User: How can a helical minibinder satisfy a surface that mixes greasy side chains, charges and exposed backbone? The target is a CHRD domain-containing protein from Terriglobia.

Target: MNKTKWEMACLRFAAALMLGLGVGWFGLPSLAQGGDTYKTRLSALPADAKTRPDLAGTGTVTATLSGTKLTVNGTFEGLKTNAVSAKLQNGIVAGVRGPAFADLTITKAMSGTITGSADLNPQQLQNLKKGGIYVQIYTEKPTDGTLWGWLQH

Starting binder: DDELIEEVRYGVQDLSFYMHSRYLRAVKKNKNNKRLLRLLIKYMRKLNREKRRAIKKLRRARSLRRKRRIIRIYMRRFLRIVRAFLAELEQ

This is the structural model for those sequences.
Amino acid sequence: MNKTKWEMACLRFAAALMLGLGVGWFGLPSLAQGGDTYKTRLSALPADAKTRPDLAGTGTVTATLSGTKLTVNGTFEGLKTNAVSAKLQNGIVAGVRGPAFADLTITKAMSGTITGSADLNPQQLQNLKKGGIYVQIYTEKPTDGTLWGWLQH
Amino acid sequence: DDELIEEVRYGVQDLSFYMHSRYLRAVKKNKNNKRLLRLLIKYMRKLNREKRRAIKKLRRARSLRRKRRIIRIYMRRFLRIVRAFLAELEQ
């Protein structure tokens, strides 16, 4: 058990907050008004030894809620293999994967765009407000999913 | 200040990825996944609830001094949640 690794992660988190260095944000300054707007980065899923070589990429997603309709627009780049599909998925809670409920359109390449929309039922709408809805990108490798992003208000 | 809110979001995301990675490592060592999944769900729910509370307070704060105090209080709460998860995961 390596207690030092997680303590170092906690110290980096503390230092970043105290220094106020926001290095990873990209050009979404006007989304501060987002009463109906949700956003996220796309990041690689947690890796193990077998998946680590193929887990790469980043992206951003903005989703707009109008009534029960969630409209998604995003970009991604830096995949190691081509994108195959993208889905909206209903997490058990924020951070814990759950079932897919809608297909999104994605450029079937190593970079491109993500678009689509879905009508949310009442449970999905409540879960969205708690940060429990996420975008999942699947690639040729690994087949279980490569990038994800949890929509945040 | 929206920058401080984004820092909380990214920081909690990093902590949640760390928790998930430790969960996956524990699953590989154990065949009984039900308990480990319940632990992950329990502590992810706690972490995200505290994140939402922190962000709500940051939106209401009018001064940088008050915002920094909020971050300091909630940082300790986030880390306590992660520590508790790791302790139960190691049992």

Advisor: It must cover nonpolar groups while giving buried polar ones partners. All structures and outcomes here are computed, not measured. Each variant edits the binder and is compared with the parent, the best design so far.

User: Where does glutamine in place of Asn48 land relative to the parent?

Advisor: Below it, by prediction. This helix 2 residue still touches target Ala94 but loses its hydrogen bond to that backbone, probably because the longer side chain misplaces the amide.

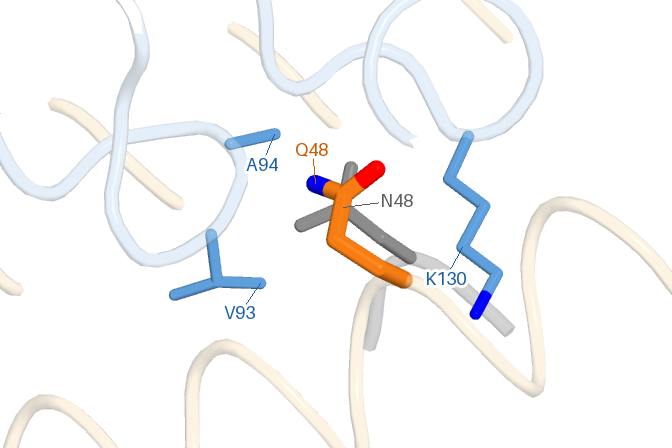
Glutamine in place of Asn48 near target Val93, Ala94 and Lys130, with the old side chain gray, the new orange and target residues blue. In every panel, a dashed line is a polar contact in that particular model; the discussion ignores those that don't recur across predictions.

User: If I introduce alanine in place of Gly11, does binding go down?

Advisor: No, predicted binding holds steady. Glycine, in helix 1, only grazes target Phe13, and alanine finds no lasting partner, though the pose shifts.

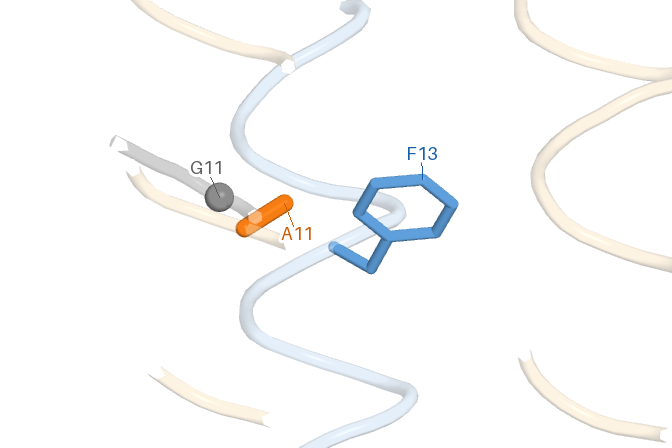
Alanine in place of Gly11, near target Phe13.

User: Your verdict on serine in place of Glu6, methionine in place of Leu15, leucine in place of Phe78 and alanine in place of Leu79?

Advisor: A large predicted hindrance. Binder positions 15 and 79 move from target Cys10 to Trp6, while 6 and 78 remain unengaged. The pose shifts, and the binder loses packing against target Trp148 and Val96. No single edit can be blamed.

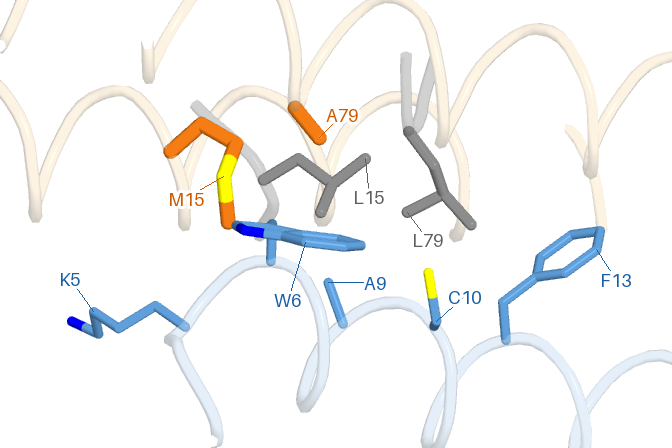
Methionine in place of Leu15 and alanine in place of Leu79, near target Trp6 and Cys10.

User: Where do isoleucine in place of Leu89 and asparagine in place of Glu90 land?

Advisor: On par, computationally. Neither position, at the end of helix 3, holds the target before or after.

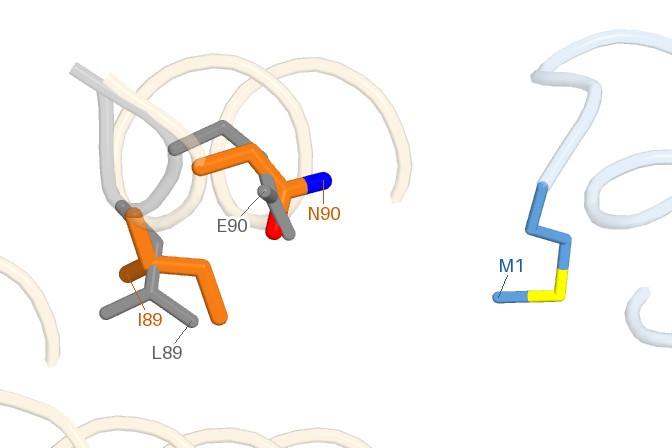
Isoleucine in place of Leu89 and asparagine in place of Glu90, with target Met1.

User: Does glutamate in place of Tyr18 lower binding?

Advisor: No, it is expected to hold. The pose shifts, but both side chains lie against target Trp6, suggesting the ring is dispensable.

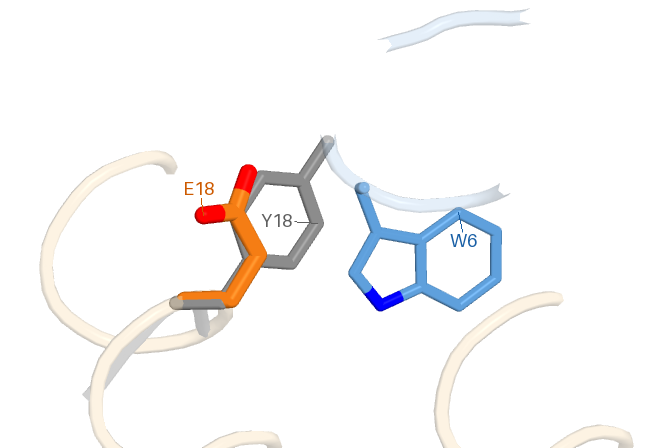
Glutamate in place of Tyr18, beside target Trp6.

User: Is arginine in place of Lys51 a help or a hindrance?

Advisor: A predicted help, and it carries forward. In a shifted pose, this helix 2 residue keeps its hydrogen bond to target Gln152 and now packs against it too. The broad, flat guanidinium group plausibly does both jobs.

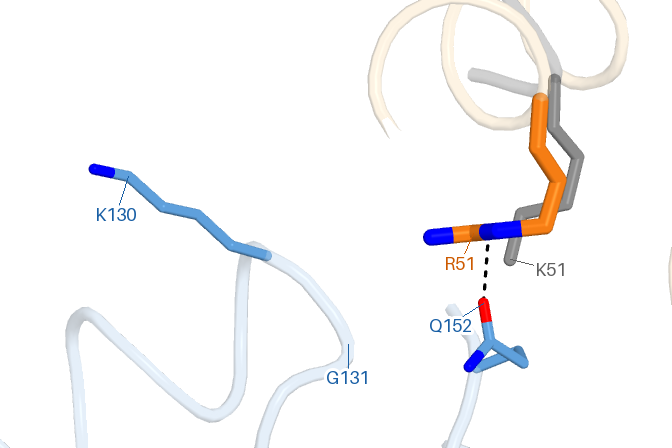
Arginine in place of Lys51, near target Lys130 and Gln152.

User: Where does phenylalanine in place of Arg9 land?

Advisor: Below the parent, as modelled. The ring touches target Leu31 and Gln152 but cannot make arginine's hydrogen bond to the target's His153 backbone. Binder Arg51 also stops packing on Gln152. This spot seems to prefer a polar group.

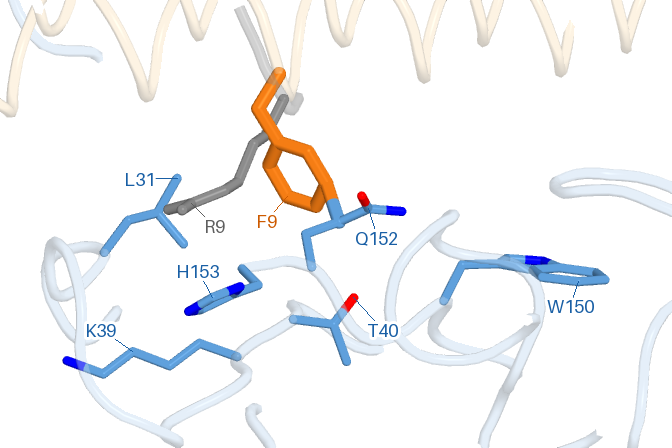
Phenylalanine in place of Arg9, near target Leu31, Gln152 and His153.

User: With tyrosine in place of Arg52, does binding go down?

Advisor: Yes, predicted binding drops. Arginine lies against target Lys130 and hydrogen-bonds to its backbone. Tyrosine does neither, perhaps lacking the flexible reach.

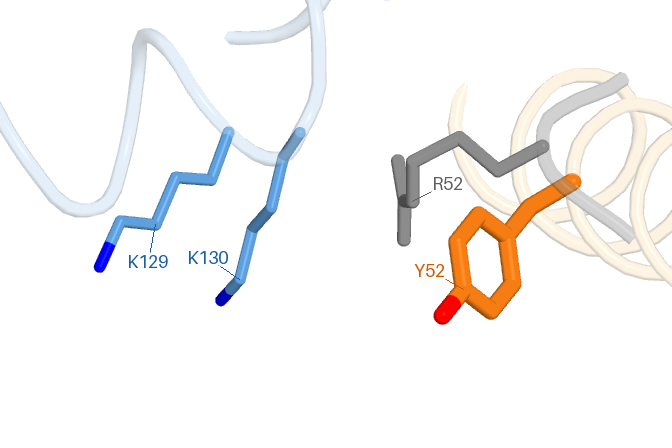
Tyrosine in place of Arg52, near target Lys129 and Lys130.

User: Your verdict on leucine in place of Ile55 with valine in place of Leu79?

Advisor: Neither help nor hindrance, by prediction. Binder position 55 still just brushes target His153, and the smaller valine preserves packing against target Trp6 and Cys10.

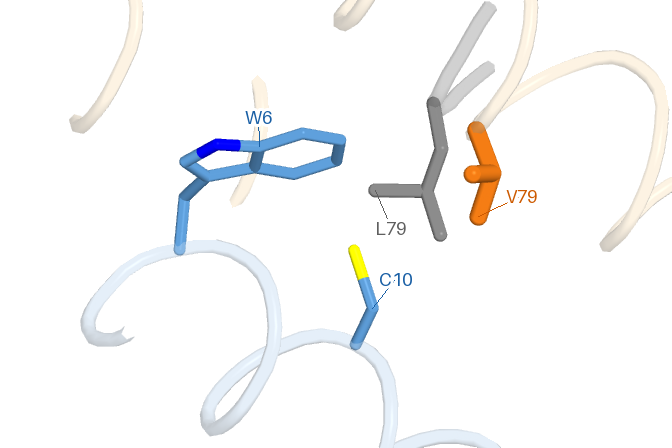
Valine in place of Leu79, beside target Trp6 and Cys10.

User: Where do glutamine in place of Glu3, glutamine in place of Asp14, proline in place of Arg25 and methionine in place of Ile55 land?

Advisor: Below the parent, computationally. The binder loses Asp14's salt bridge to target Arg12 and Asn48's hydrogen bond to target Ala94. The other edited positions have marginal contacts at most. Proline may also disturb helix 1, but these effects cannot be separated.

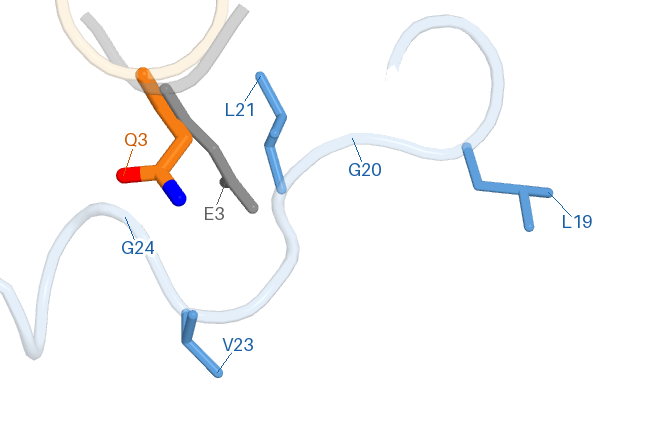
Glutamine in place of Glu3, near target Gly20 and Gly24.

User: Does glutamine in place of Arg9 reduce binding?

Advisor: No, predicted binding rises, and this becomes the parent. Glutamine retains the contacts with target Gln152 and the His153 backbone. Binder Glu6 and Asp14 gain salt bridges to target Lys39 and Arg41 respectively, so removing a positive charge may suit this basic patch.

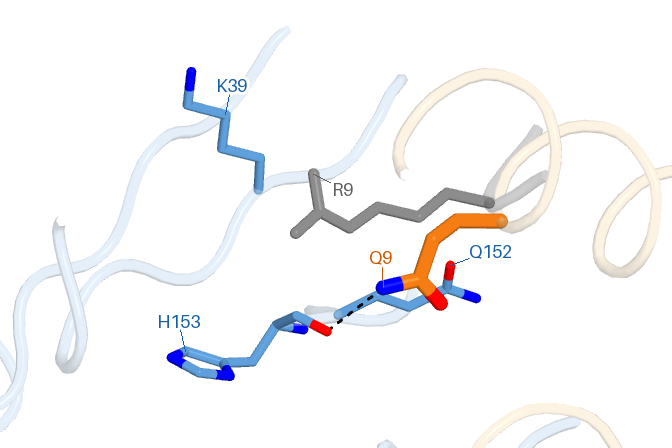
Glutamine in place of Arg9, near target Lys39, Gln152 and His153.

User: Your verdict on glutamine in place of Ser16 with phenylalanine in place of Leu37?

Advisor: A help in the prediction, and both are kept. Where serine has no steady contact, glutamine reaches the target's Ala94 backbone with a hydrogen bond and rests on Gly95. Phenylalanine covers target Ile92 and Val96, whereas leucine only skims Val96. Either or both could be responsible.

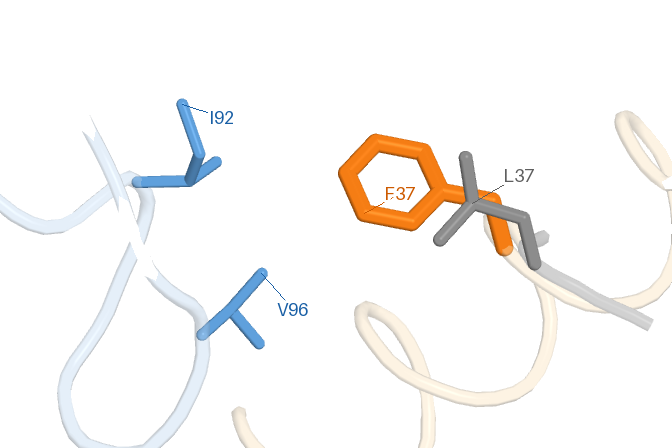
Phenylalanine in place of Leu37, against target Ile92 and Val96.

User: Where do isoleucine in place of Gln13 and phenylalanine in place of Arg51 land?

Advisor: Far below the parent, as modelled. Binder Gln13 hydrogen-bonds to target Thr40 and the backbones of Arg41 and Trp150, whereas isoleucine merely packs on target Gln152. Phenylalanine loses arginine's hold on Gln152. Stripping both polar anchors probably explains the fall, in unknown shares.

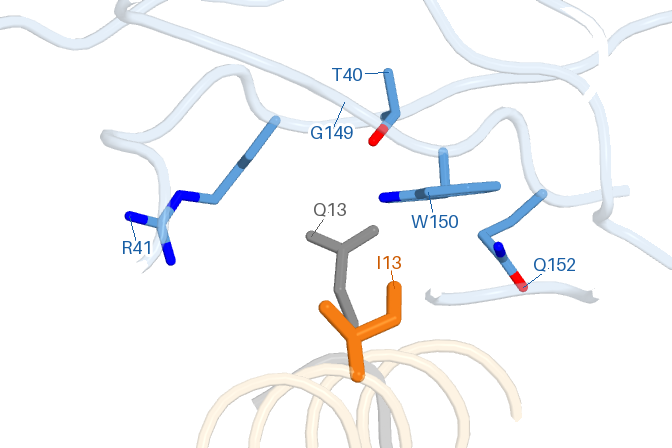
Isoleucine in place of Gln13, near target Thr40, Arg41, Trp150 and Gln152.

User: Does binding fall with lysine in place of Leu4, glutamate in place of Gln9, phenylalanine in place of Tyr10 and alanine in place of Phe17?

Advisor: No, it is computed to hold steady. Binder position 4 stays unengaged, 9 loses its bond to target His153, and 10 gains a backbone hydrogen bond with target Arg41. Alanine keeps target Trp148 but gives up Ser43 and Trp150. In the shifted pose, binder Gln13 gains contacts with those same residues, perhaps compensating.

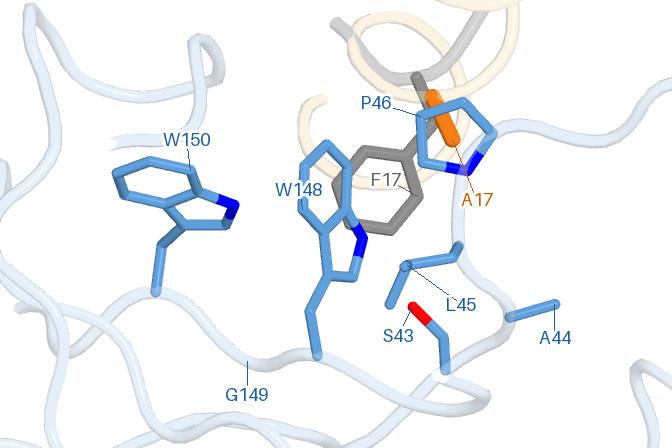
Alanine in place of Phe17, near target Ser43, Trp148 and Trp150.

User: Your verdict on alanine in place of Val8 with alanine in place of Gln16?

Advisor: An expected hindrance. Binder position 8 is peripheral either way, but 16 lets go of target Ala94 and Gly95, and binder Gln13 loses its hydrogen bonds. That suggests Gln16 matters, without isolating it.

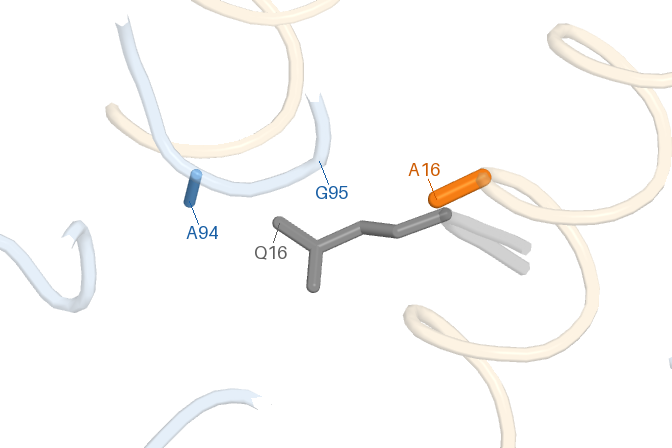
Alanine in place of Gln16, near target Ala94 and Gly95.

User: Where does aspartate in place of Tyr10 land?

Advisor: On par, by prediction, so the parent stays. Tyrosine packs on target Thr40 and Arg41, while aspartate forms salt bridges with target Arg12 and Arg41. Lost packing and the cost of desolvating charges may cancel the gain.

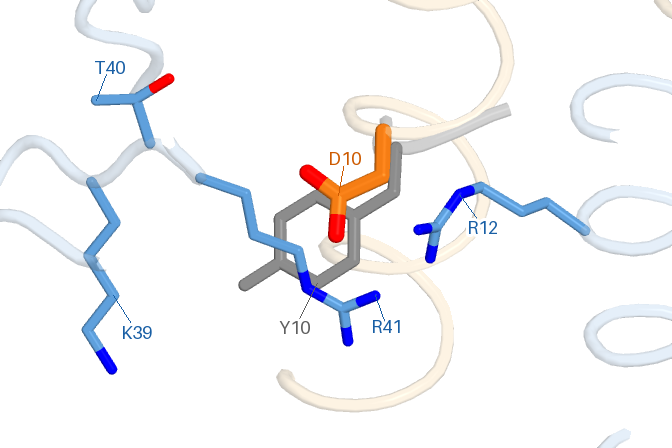
Aspartate in place of Tyr10, near target Arg12, Thr40 and Arg41.

User: Does binding drop with aspartate in place of Tyr10, threonine in place of Phe17, glycine in place of Ser21 and lysine in place of Met75?

Advisor: No, predicted binding goes up, and all are kept. Aspartate pairs with target Arg41. Threonine hydrogen-bonds to target Trp148 and nestles against Leu45 and Pro46. Glycine loosens contact with Pro46, and lysine abandons target Phe13 and Ala14. Binder Gln13 gains bonds to target Ser43 and the Trp148 backbone, as with alanine at 17, so a smaller neighbour may give it room. Aspartate alone makes little difference, and no edit can take sole credit.

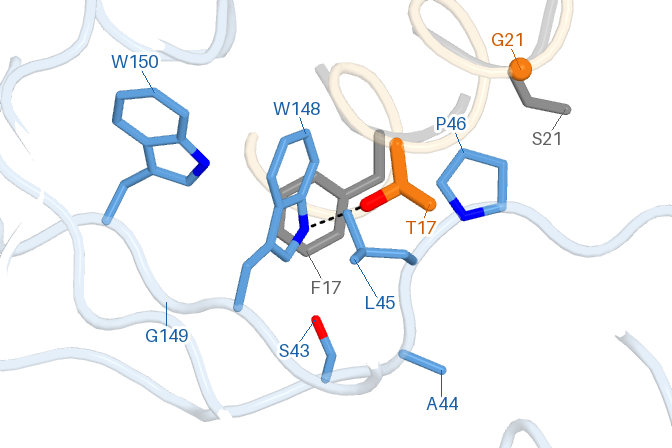
Threonine in place of Phe17 and glycine in place of Ser21, near target Leu45, Pro46 and Trp148.

User: Which design is best overall?

Advisor: That last variant, predicted to bind far better than the start, with a confidently modelled interface. It carries Gln9, Asp10, Gln16, Thr17, Gly21, Phe37, Arg51 and Lys75.

Final binder: DDELIEEVQDGVQDLQTYMHGRYLRAVKKNKNNKRLFRLLIKYMRKLNRERRRAIKKLRRARSLRRKRRIIRIYKRRFLRIVRAFLAELEQ

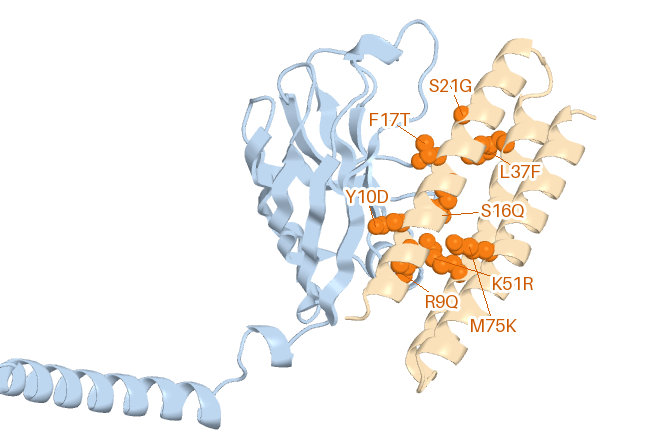
The final complex, with the target pale blue, the binder pale orange and side chains that differ from the start as orange spheres.

User: What does this target want from a binder?

Advisor: The predictions favor a polar helix 1 face against the target's strands. Binder Gln13 supplies the central hydrogen bonds, Asp10 and Asp14 complement target Arg41, and Gln9 rests on target Gln152. Small, polar Thr17 and neighbouring His20 meet target Pro46 and Trp148.

The target loop from Ile92 to Val96 suits hydrophobic side chains at binder positions 37, 40, 41 and 44, with Gln16 and Asn48 satisfying the backbone of target Ala94. Binder Arg51 and Arg59 hold target Gln152 and His153.

The predictions discourage lengthening binder Asn48, or putting phenylalanine at 9 or tyrosine at 52. On evidence from combined edits only, they also discourage nonpolar replacements at 13, 16 and 51.